# Nanobody mutations against a Panacea domain protein

The target was an antitoxin SocA-like Panacea domain-containing protein from an unclassified Pseudoalteromonas.

Target sequence: MGYPAKVIANAFLDKAEQAGTTLTPMKLQKLIYYAHGWYLAIKNQPLIDEYIEAWDYGPVVSSVYSEFRNFGAAPIYSRATLWDQQQQNYVVPKPKQTDCDLHSLIDAIWNSYSQYDALKLSEMTHLEGAPWHTVKKKYPDFRNVQIPNEVIFDYFSAMLPKEEVANS

Starting nanobody, numbered sequentially like the target: QVQLVESGGGLVQAGGSLRLSCAASGFKYPIPYMAWYRQAPGKEREWVAAINLVLDFIKYADSVKGRFTISRDNAKNTVYLQMNSLKPEDTAVYYCYVFDNKSYWGQGTQVTVSA

Folding the sequences together gives this model.
């Protein structure tokens, strides 16, 4: 079972703050997408429990879009919130501190992708063979098509070592 | 146009060393995954070593751990395989593998280790 996408969004916003920088909504979306793709390949389980959709500028999670749409192309200075039933209030959700694998992945994704601006990350998601391109080619007349986790998994798992099964 | 060029293969006596190179050209972005595979006569192609730039790891097949070292030169988009303490069992065609949105394979370079 995965996290709400807003949890992962907040983890990256905290990462940006710690690094003395900011994230725009479009860049945040791409970091979430890459985190989800690598986690899915490594753990064979979804990182987020929401669908990723193929929008014009690349993969998007709609709940995160709605949360930060008011910033447009400007830096985000707030955090995503979710209703907490026990507290009867909105809270800023964060990953469990004990989820060491996730924290290590967040660091790796940040170190690798944060160097690119939002437009460059968008271009990378559009390249032939990438999951966004695969679904847009298959469904060229549809908007905001869901990108199946299977397509994402196949793409990212190609960048992991393939070990032979000992008894086959 | 994407191109992978392997070099550095050859004939060497057991216990010797060779260094393989794979120069990758035609890639727009830093290559996230580079690996070496090998195929011995009559056997299936097997994974040898890999470097993942995104996840920042280097991994080796058990049969080569401690003897082979993979490295890369980011400025040249080149991956290397330093092969030390070579054994006759290491005799194979060695293939460079790159993944950047899709799989690319080199044409292979022969490594022959004589007793």
């Amino acid at each position: 079972m995965g996290y709400p996408a807003k949890v992962i969004a907040n983890a990256f916003l905290d990462k940006a703050e710690q690094a003395g920088t900011t994230l725009t909504p479009m860049k945040l979306q791409k970091l979430i997408y890459y985190a989800h793709g690598w986690y899915l390949a490594i753990k064979n389980q979804p990182l987020i429990d929401e669908y990723i959709e193929a929008w014009d500028y690349g993969p998007v999670v709609s709940s995160v879009y709605s949360e930060f749409r008011n910033f447009g192309a400007a830096p985000i200075y707030s955090r995503a919130t979710l209703w907490d039933q026990q507290q009867q209030n909105y809270v800023v959700p964060k990953p469990k501190q004990t989820d060491c694998d996730l924290h290590s992945l967040i660091d790796a994704i940040w170190n690798s992708y944060s160097q690119y601006d939002a437009l460059k990350l968008s271009e990378m998601t559009h390249l032939e063979g990438a999951p966004w391109h695969t679904v847009k080619k298959k469904y060229p007349d549809f908007r905001n098509v869901q990108i199946p986790n299977e397509v994402i998994f196949d793409y990212f798992s190609a960048m992991l070592p393939k070990e032979e099964v000992a008894n086959s | 146009q994407v191109q992978l060029v392997e070099s550095g293969g050859g004939l060497v006596q057991a216990g010797g060393s060779l260094r393989l190179s794979c120069a990758a050209s035609g890639f727009k972005y830093p290559i996230p995954y580079m690996a070496w595979y090998r195929q011995a006569p009559g056997k299936e192609r097997e994974w040898v070593a890999a470097i993942n730039l995104v996840l920042d790891f280097i991994k080796y097949a058990d049969s080569v751990k401690g003897r082979f070292t993979i490295s890369r030169d980011n400025a040249k988009n080149t991956v290397y395989l330093q092969m030390n303490s070579l054994k006759p069992e290491d005799t194979a065609v060695y293939y460079c593998y790159v993944f950047d949105n899709k799989s690319y394979w080199g044409q292979g370079t022969q490594v022959t280790v004589s007793a």

All structures and outcomes here were predicted by computation, and none was measured experimentally.

## L55V+F99W

The binder's Leu55 (CDR2) lay against target Trp38 and Ile42, and its Phe99 (CDR3) against Tyr155, Ala158 and Met159. With L55V+F99W in place, the binder was predicted to fall far short of the running best, the starting design. No reliable complex emerged, leaving the cause unresolved.

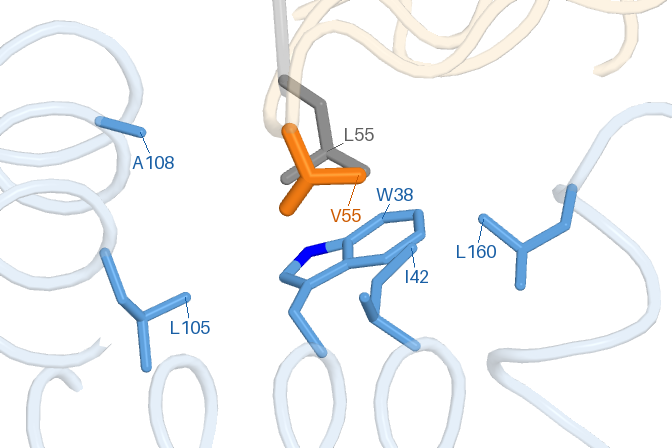
L55V, with the old side chain gray, the new one orange, and target residues including Trp38 and Ile42 blue. In every panel, a dashed line is a polar contact in that particular model; the text counts only contacts that most of the models share.

## Y33A

Tyr33, in the binder's CDR1, rested on target Met159 and Leu160. The modeled complex suggested that Y33A loosened binding relative to the running best. Alanine only grazed Met159, and binder Asn52 and Tyr97 lost their hydrogen bonds to the target backbone at Met159 and Ala158, respectively. The ring probably helped seat these neighbors.

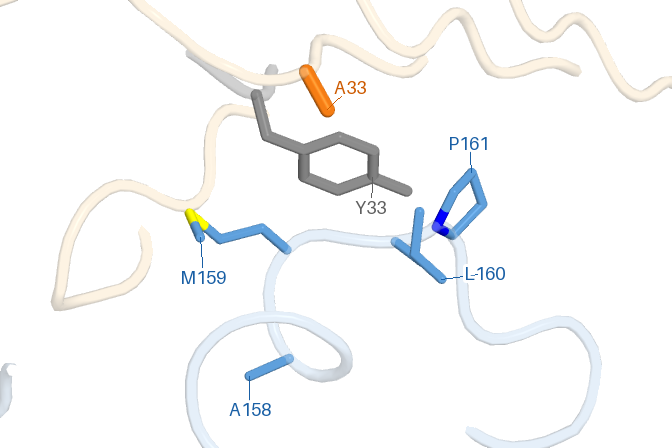
Y33A beside target Met159 and Leu160.

## Y33V

Valine next replaced the same tyrosine over target Met159 and Leu160. The Y33V variant's predicted affinity dropped sharply. Valine still reached Met159, but binder Asn52 lost its hydrogen bond and Phe57 left target Leu160 and Pro161. A small hydrophobic group apparently could not stand in for tyrosine.

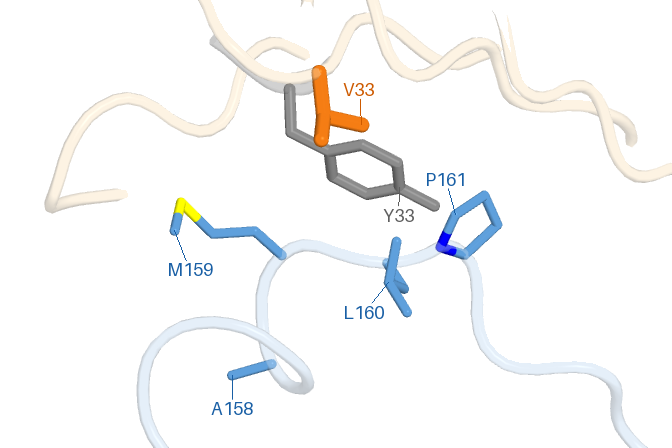
Y33V with target Met159, Leu160 and Pro161.

## Y29H+L53F

Binder Tyr29 (CDR1) contacted target Met124, while Leu53 (CDR2) brushed Ser112. Against the target, the Y29H+L53F form was predicted to perform worse than the running best. His29 hydrogen-bonded to target Lys120 and touched Leu127, while Phe53 stayed peripheral. Losing the hydrophobic contact with Met124 may have outweighed the new bond, though neither mutation was tested alone.

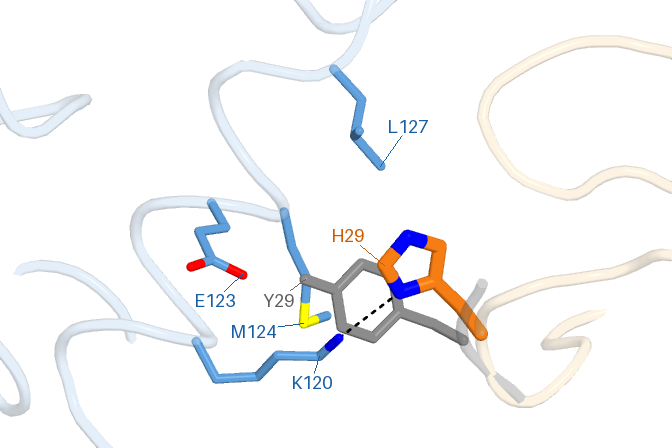
Y29H among target Lys120, Glu123, Met124 and Leu127.

## Y33W+L53Y

This mutant enlarged both binder Tyr33, on target Met159 and Leu160, and Leu53, near Ser112. With Y33W+L53Y in place, the binder heavily underperformed the running best in the prediction. Its placement was uncertain, so crowding was only a possible explanation.

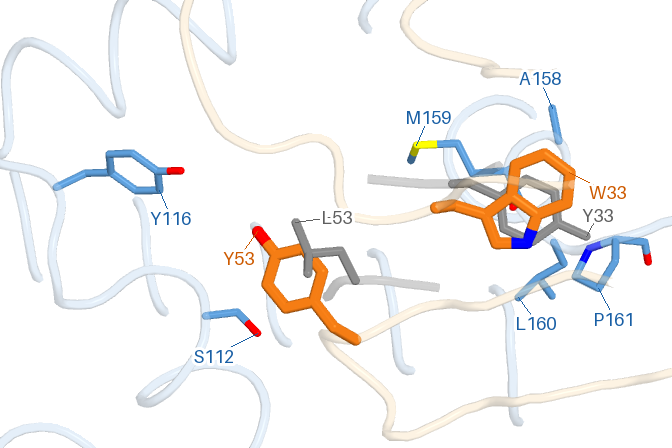
Y33W+L53Y with target Ser112, Met159 and Leu160.

## V54I+Y97V

Binder Val54 (CDR2) nestled against target Trp38, Ser112 and Tyr113, with a backbone hydrogen bond to Ser112. Tyr97 (CDR3) bonded to the backbone of target Ala158. The model suggested that V54I+Y97V greatly weakened binding. Ile54 kept valine's contacts, but Val97 made no lasting ones, and the binder shifted, drawing its Trp47 and Lys59 off target Pro161. Either the missing ring or the extra bulk could have unsettled it.

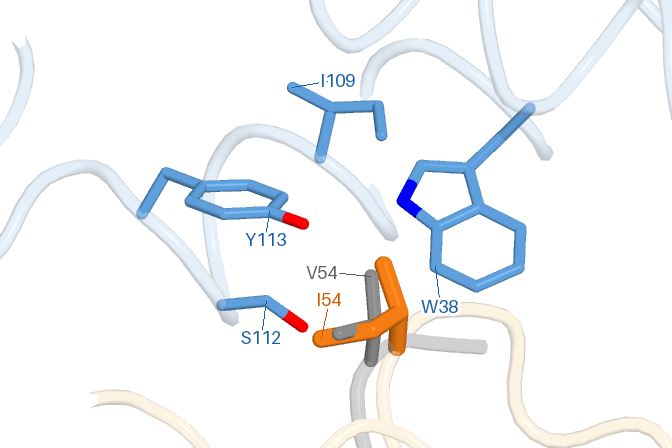
V54I against target Trp38, Ser112 and Tyr113.

## Y33I+N101E

Binder Tyr33 covered target Met159 and Leu160, while Asn101 (CDR3) touched Leu127 and hydrogen-bonded to Tyr155. The Y33I+N101E variant's computed affinity decreased steeply. Without a dependable model, the lost ring and added charge could not be assessed structurally.

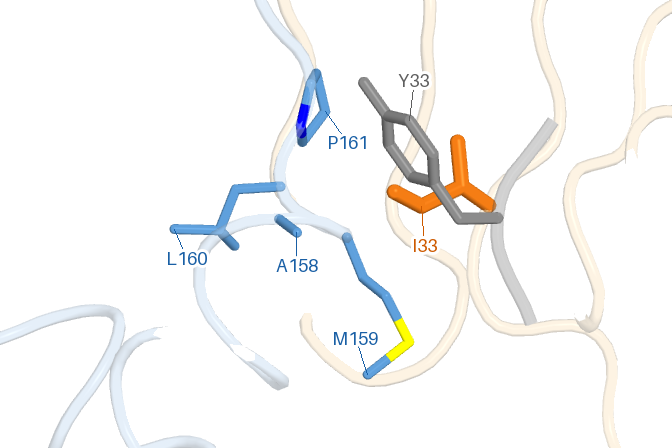
Y33I near target Met159 and Leu160.

## Y33I+N52A

The same Tyr33 mutation was paired with one at binder Asn52 (CDR2), which bonded to the backbone of target Met159. The Y33I+N52A form was expected to perform far worse than the running best. Ile33 retained Met159 and Ala52 touched target Pro161, but the binder moved and its Leu55 left Trp38. Alanine could not supply the amide's hydrogen bond, which may have compounded the loss of tyrosine.

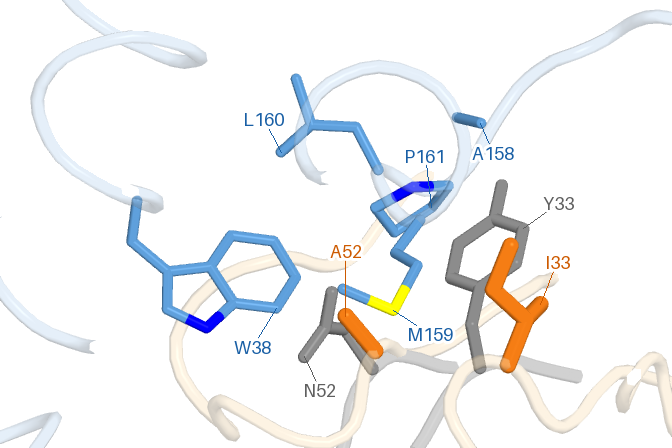
Y33I+N52A with target Trp38, Met159 and Pro161.

## Y97F+F99Y

Binder Tyr97 bonded to the backbone of target Ala158, and Phe99 contacted Tyr155, Ala158 and Met159. With Y97F+F99Y in place, the binder roughly matched the running best in the prediction, and the starting design was retained. Phe97 had no persistent contact, while Tyr99 kept Ala158 and Met159. The Tyr97 hydrogen bond therefore seemed dispensable, at least in this pairing.

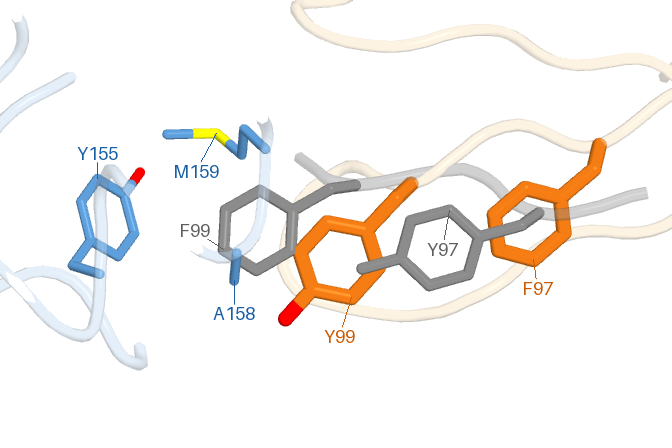
Y97F+F99Y beside target Tyr155, Ala158 and Met159.

## N101L

Binder Asn101 met target Leu127 and hydrogen-bonded to Tyr155. Modeling suggested that N101L loosened binding severely. No credible complex was obtained. Leucine is similar in size but cannot hydrogen-bond through its side chain, so this site may have needed a small, neutral polar group.

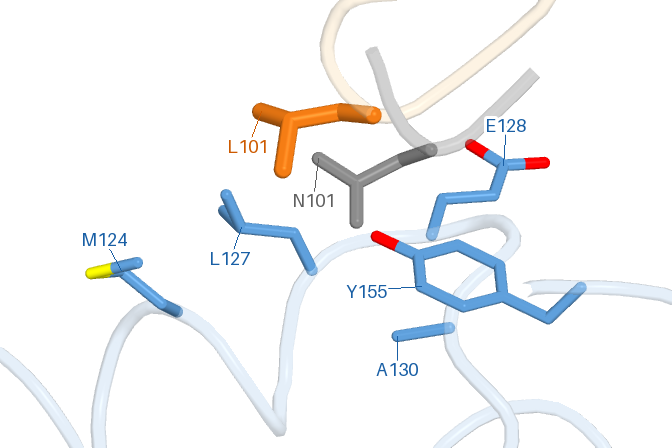
N101L near target Leu127, Glu128 and Tyr155.

## K28E+P32T

In the binder's CDR1, Lys28 skimmed target Glu123 and Pro32 leaned on Met159. The K28E+P32T variant's predicted affinity increased, and it became the running best. Glu28 made a backbone hydrogen bond to target Lys120, and Thr32 settled against Trp38.

The binder shifted, bringing its Tyr29 onto target Glu123 and its Pro30 onto Tyr116 and Met124, while giving up the Val54 and Tyr97 hydrogen bonds. A negative charge near Lys120 or a loop freed of one proline might have helped, but the effects were not separated.

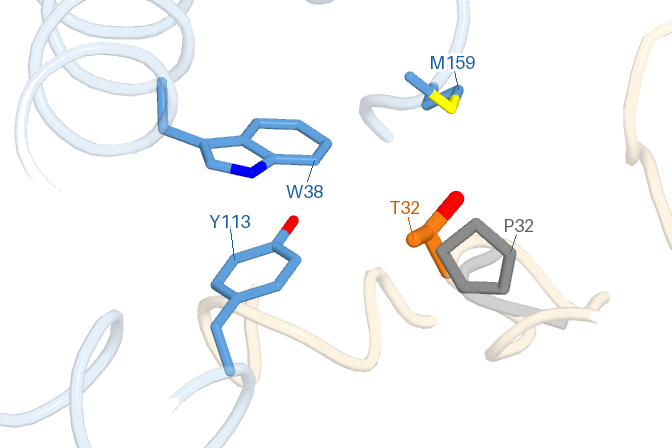
P32T with target Trp38, Tyr113 and Met159.

## E28Y+P30W

Binder Glu28 now bonded through its backbone to target Lys120, and Pro30 (CDR1) lay on Tyr116 and Met124. The E28Y+P30W form was predicted to perform much worse than the running best. Trp30 reached target Gln115 and Tyr116, making a backbone hydrogen bond to the latter, but Tyr28 lost the Lys120 bond. Binder Asn52 and Phe57 also left target Leu160, so the bulky pair perhaps disturbed the fit farther away.

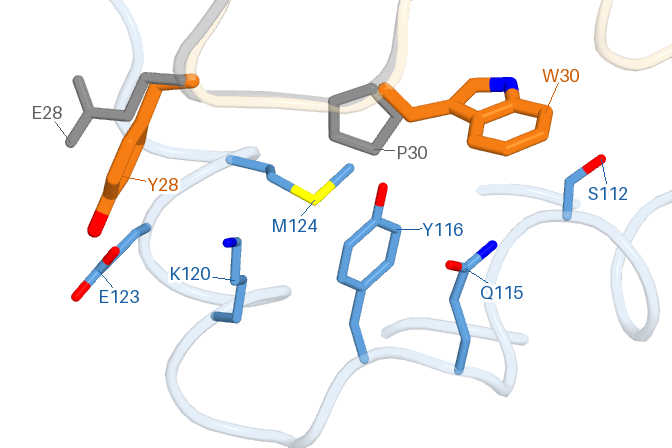
E28Y+P30W with target Gln115, Tyr116, Lys120 and Glu123.

## E28Q+N52W

Binder Glu28 engaged target Lys120, while Asn52 sat among Trp38, Leu160 and Pro161, bonded to the Met159 backbone. With E28Q+N52W in place, the binder lagged far behind the running best in the prediction. No trustworthy arrangement emerged. Tryptophan plausibly overfilled asparagine's niche, although the lost charge may also have mattered.

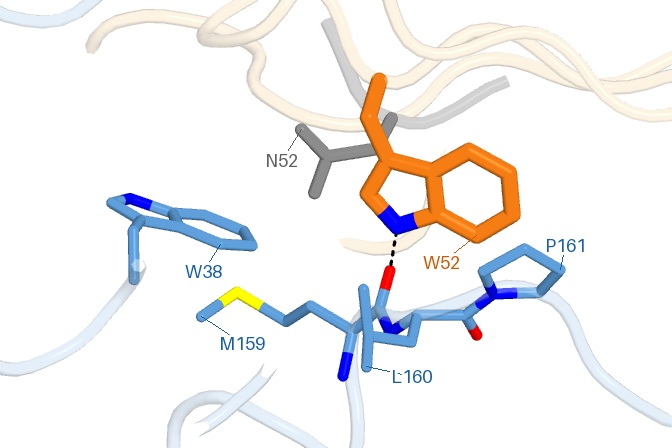
N52W among target Trp38, Met159, Leu160 and Pro161.

## Y29Q+F99E

Binder Tyr29 now spanned target Lys120, Glu123, Met124 and Leu127, hydrogen-bonding to Glu123, and Phe99 touched Met159. The modeled complex suggested that Y29Q+F99E weakened binding. Like histidine earlier, Gln29 bonded to Lys120 and touched Leu127 without covering Met124. Glu99 found no stable partner, and binder Thr32 left target Trp38. Both mutations probably sacrificed useful hydrophobic surface.

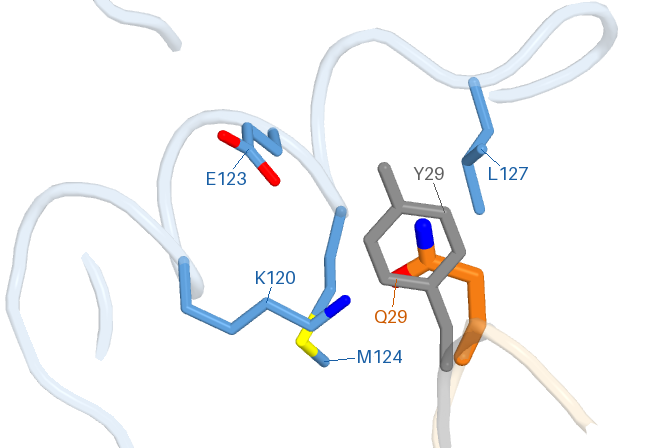
Y29Q with target Lys120, Glu123, Met124 and Leu127.

## V54H+F57V

In the binder's CDR2, Val54 fitted against target Trp38, Ser112 and Tyr113, and Phe57 against Leu160 and Pro161. The V54H+F57V variant's predicted affinity fell markedly. The complex could not be modeled reliably, but a larger, polar histidine may have suited valine's aromatic surroundings poorly.

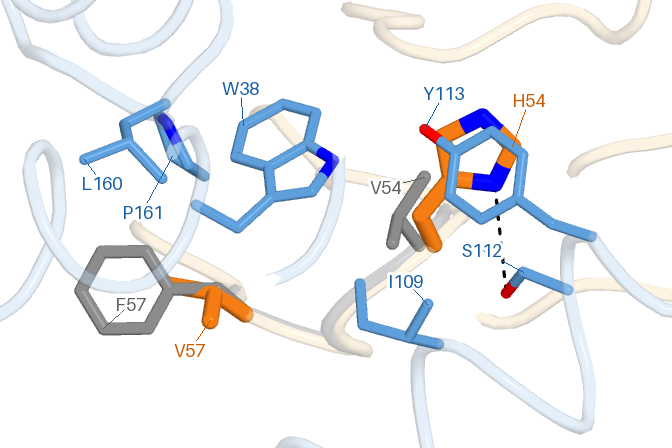
V54H+F57V with target Trp38, Tyr113, Leu160 and Pro161.

## P30L

Binder Pro30 rested against target Tyr116 and Met124. The P30L form was predicted to perform better than the running best and replaced it. Leu30 contacted target Tyr113 and Tyr116, with a backbone hydrogen bond to Tyr116, and binder Thr32 gained Met159. Replacing proline frees a backbone NH, but Trp30 had also bonded to Tyr116, so leucine's fit against the tyrosines probably mattered too.

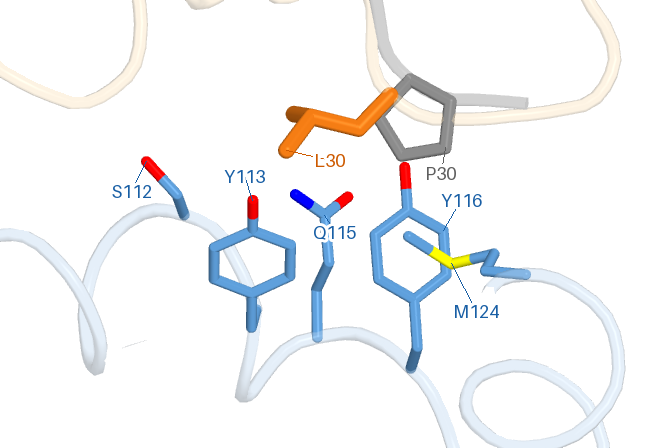
P30L beside target Tyr113, Tyr116 and Met124.

## F57I+F99L

Binder Phe57 lay across target Leu160 and Pro161, while Phe99 by now only grazed Met159. With F57I+F99L in place, the binder was predicted to outperform the running best, and both mutations were kept. Ile57 held Pro161, and Leu99 lightly touched Ala158 and Met159. Binder Asn101 gained contact with target Leu127 and a hydrogen bond to the Glu128 backbone. The smaller side chains may have let CDR3 settle, though neither was tested alone.

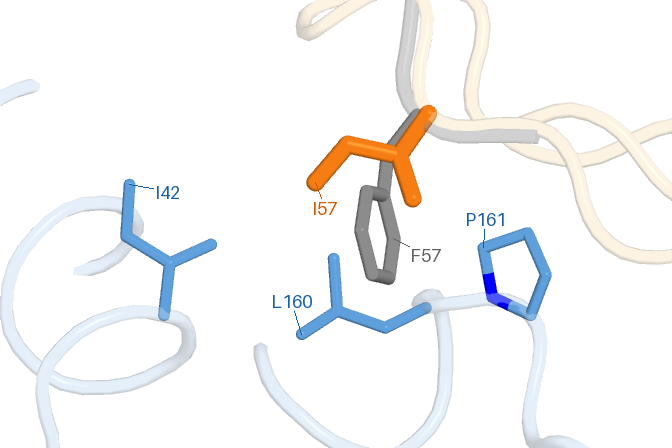
F57I near target Ile42, Leu160 and Pro161.

## Final design and target preferences

The best design overall carried K28E+P30L+P32T+F57I+F99L. It was predicted to bind far better than the start, with a confidently modeled interface.

Final sequence: QVQLVESGGGLVQAGGSLRLSCAASGFEYLITYMAWYRQAPGKEREWVAAINLVLDIIKYADSVKGRFTISRDNAKNTVYLQMNSLKPEDTAVYYCYVLDNKSYWGQGTQVTVSA

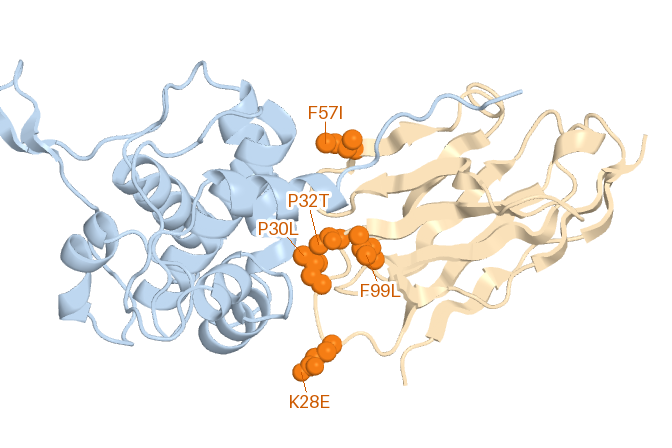
The whole final complex, with the target pale blue, the binder pale orange and side chains differing from the start as orange spheres.

Along the target's Met159–Pro161 stretch, the predictions favored tyrosine at binder position 33, a compact hydrogen-bonding asparagine at 52, and isoleucine at 57, introduced with leucine at 99. Around target Trp38, Tyr113 and Tyr116, they favored modest side chains at binder Leu30, Thr32, Val54 and Leu55.

On the target's Lys120–Glu128 segment, the favored design used a broad ring at binder Tyr29, a neutral amide at Asn101, and Glu28, which ultimately formed a salt bridge with Lys120 despite nearby Glu123.

The predictions argued most directly against shrinking binder Tyr33 or replacing Asn101 with leucine. More tentatively, since the evidence came from paired mutations, they discouraged tryptophan at binder positions 30, 33, 52 and 99, smaller polar residues at 29, and anything larger than valine at 54.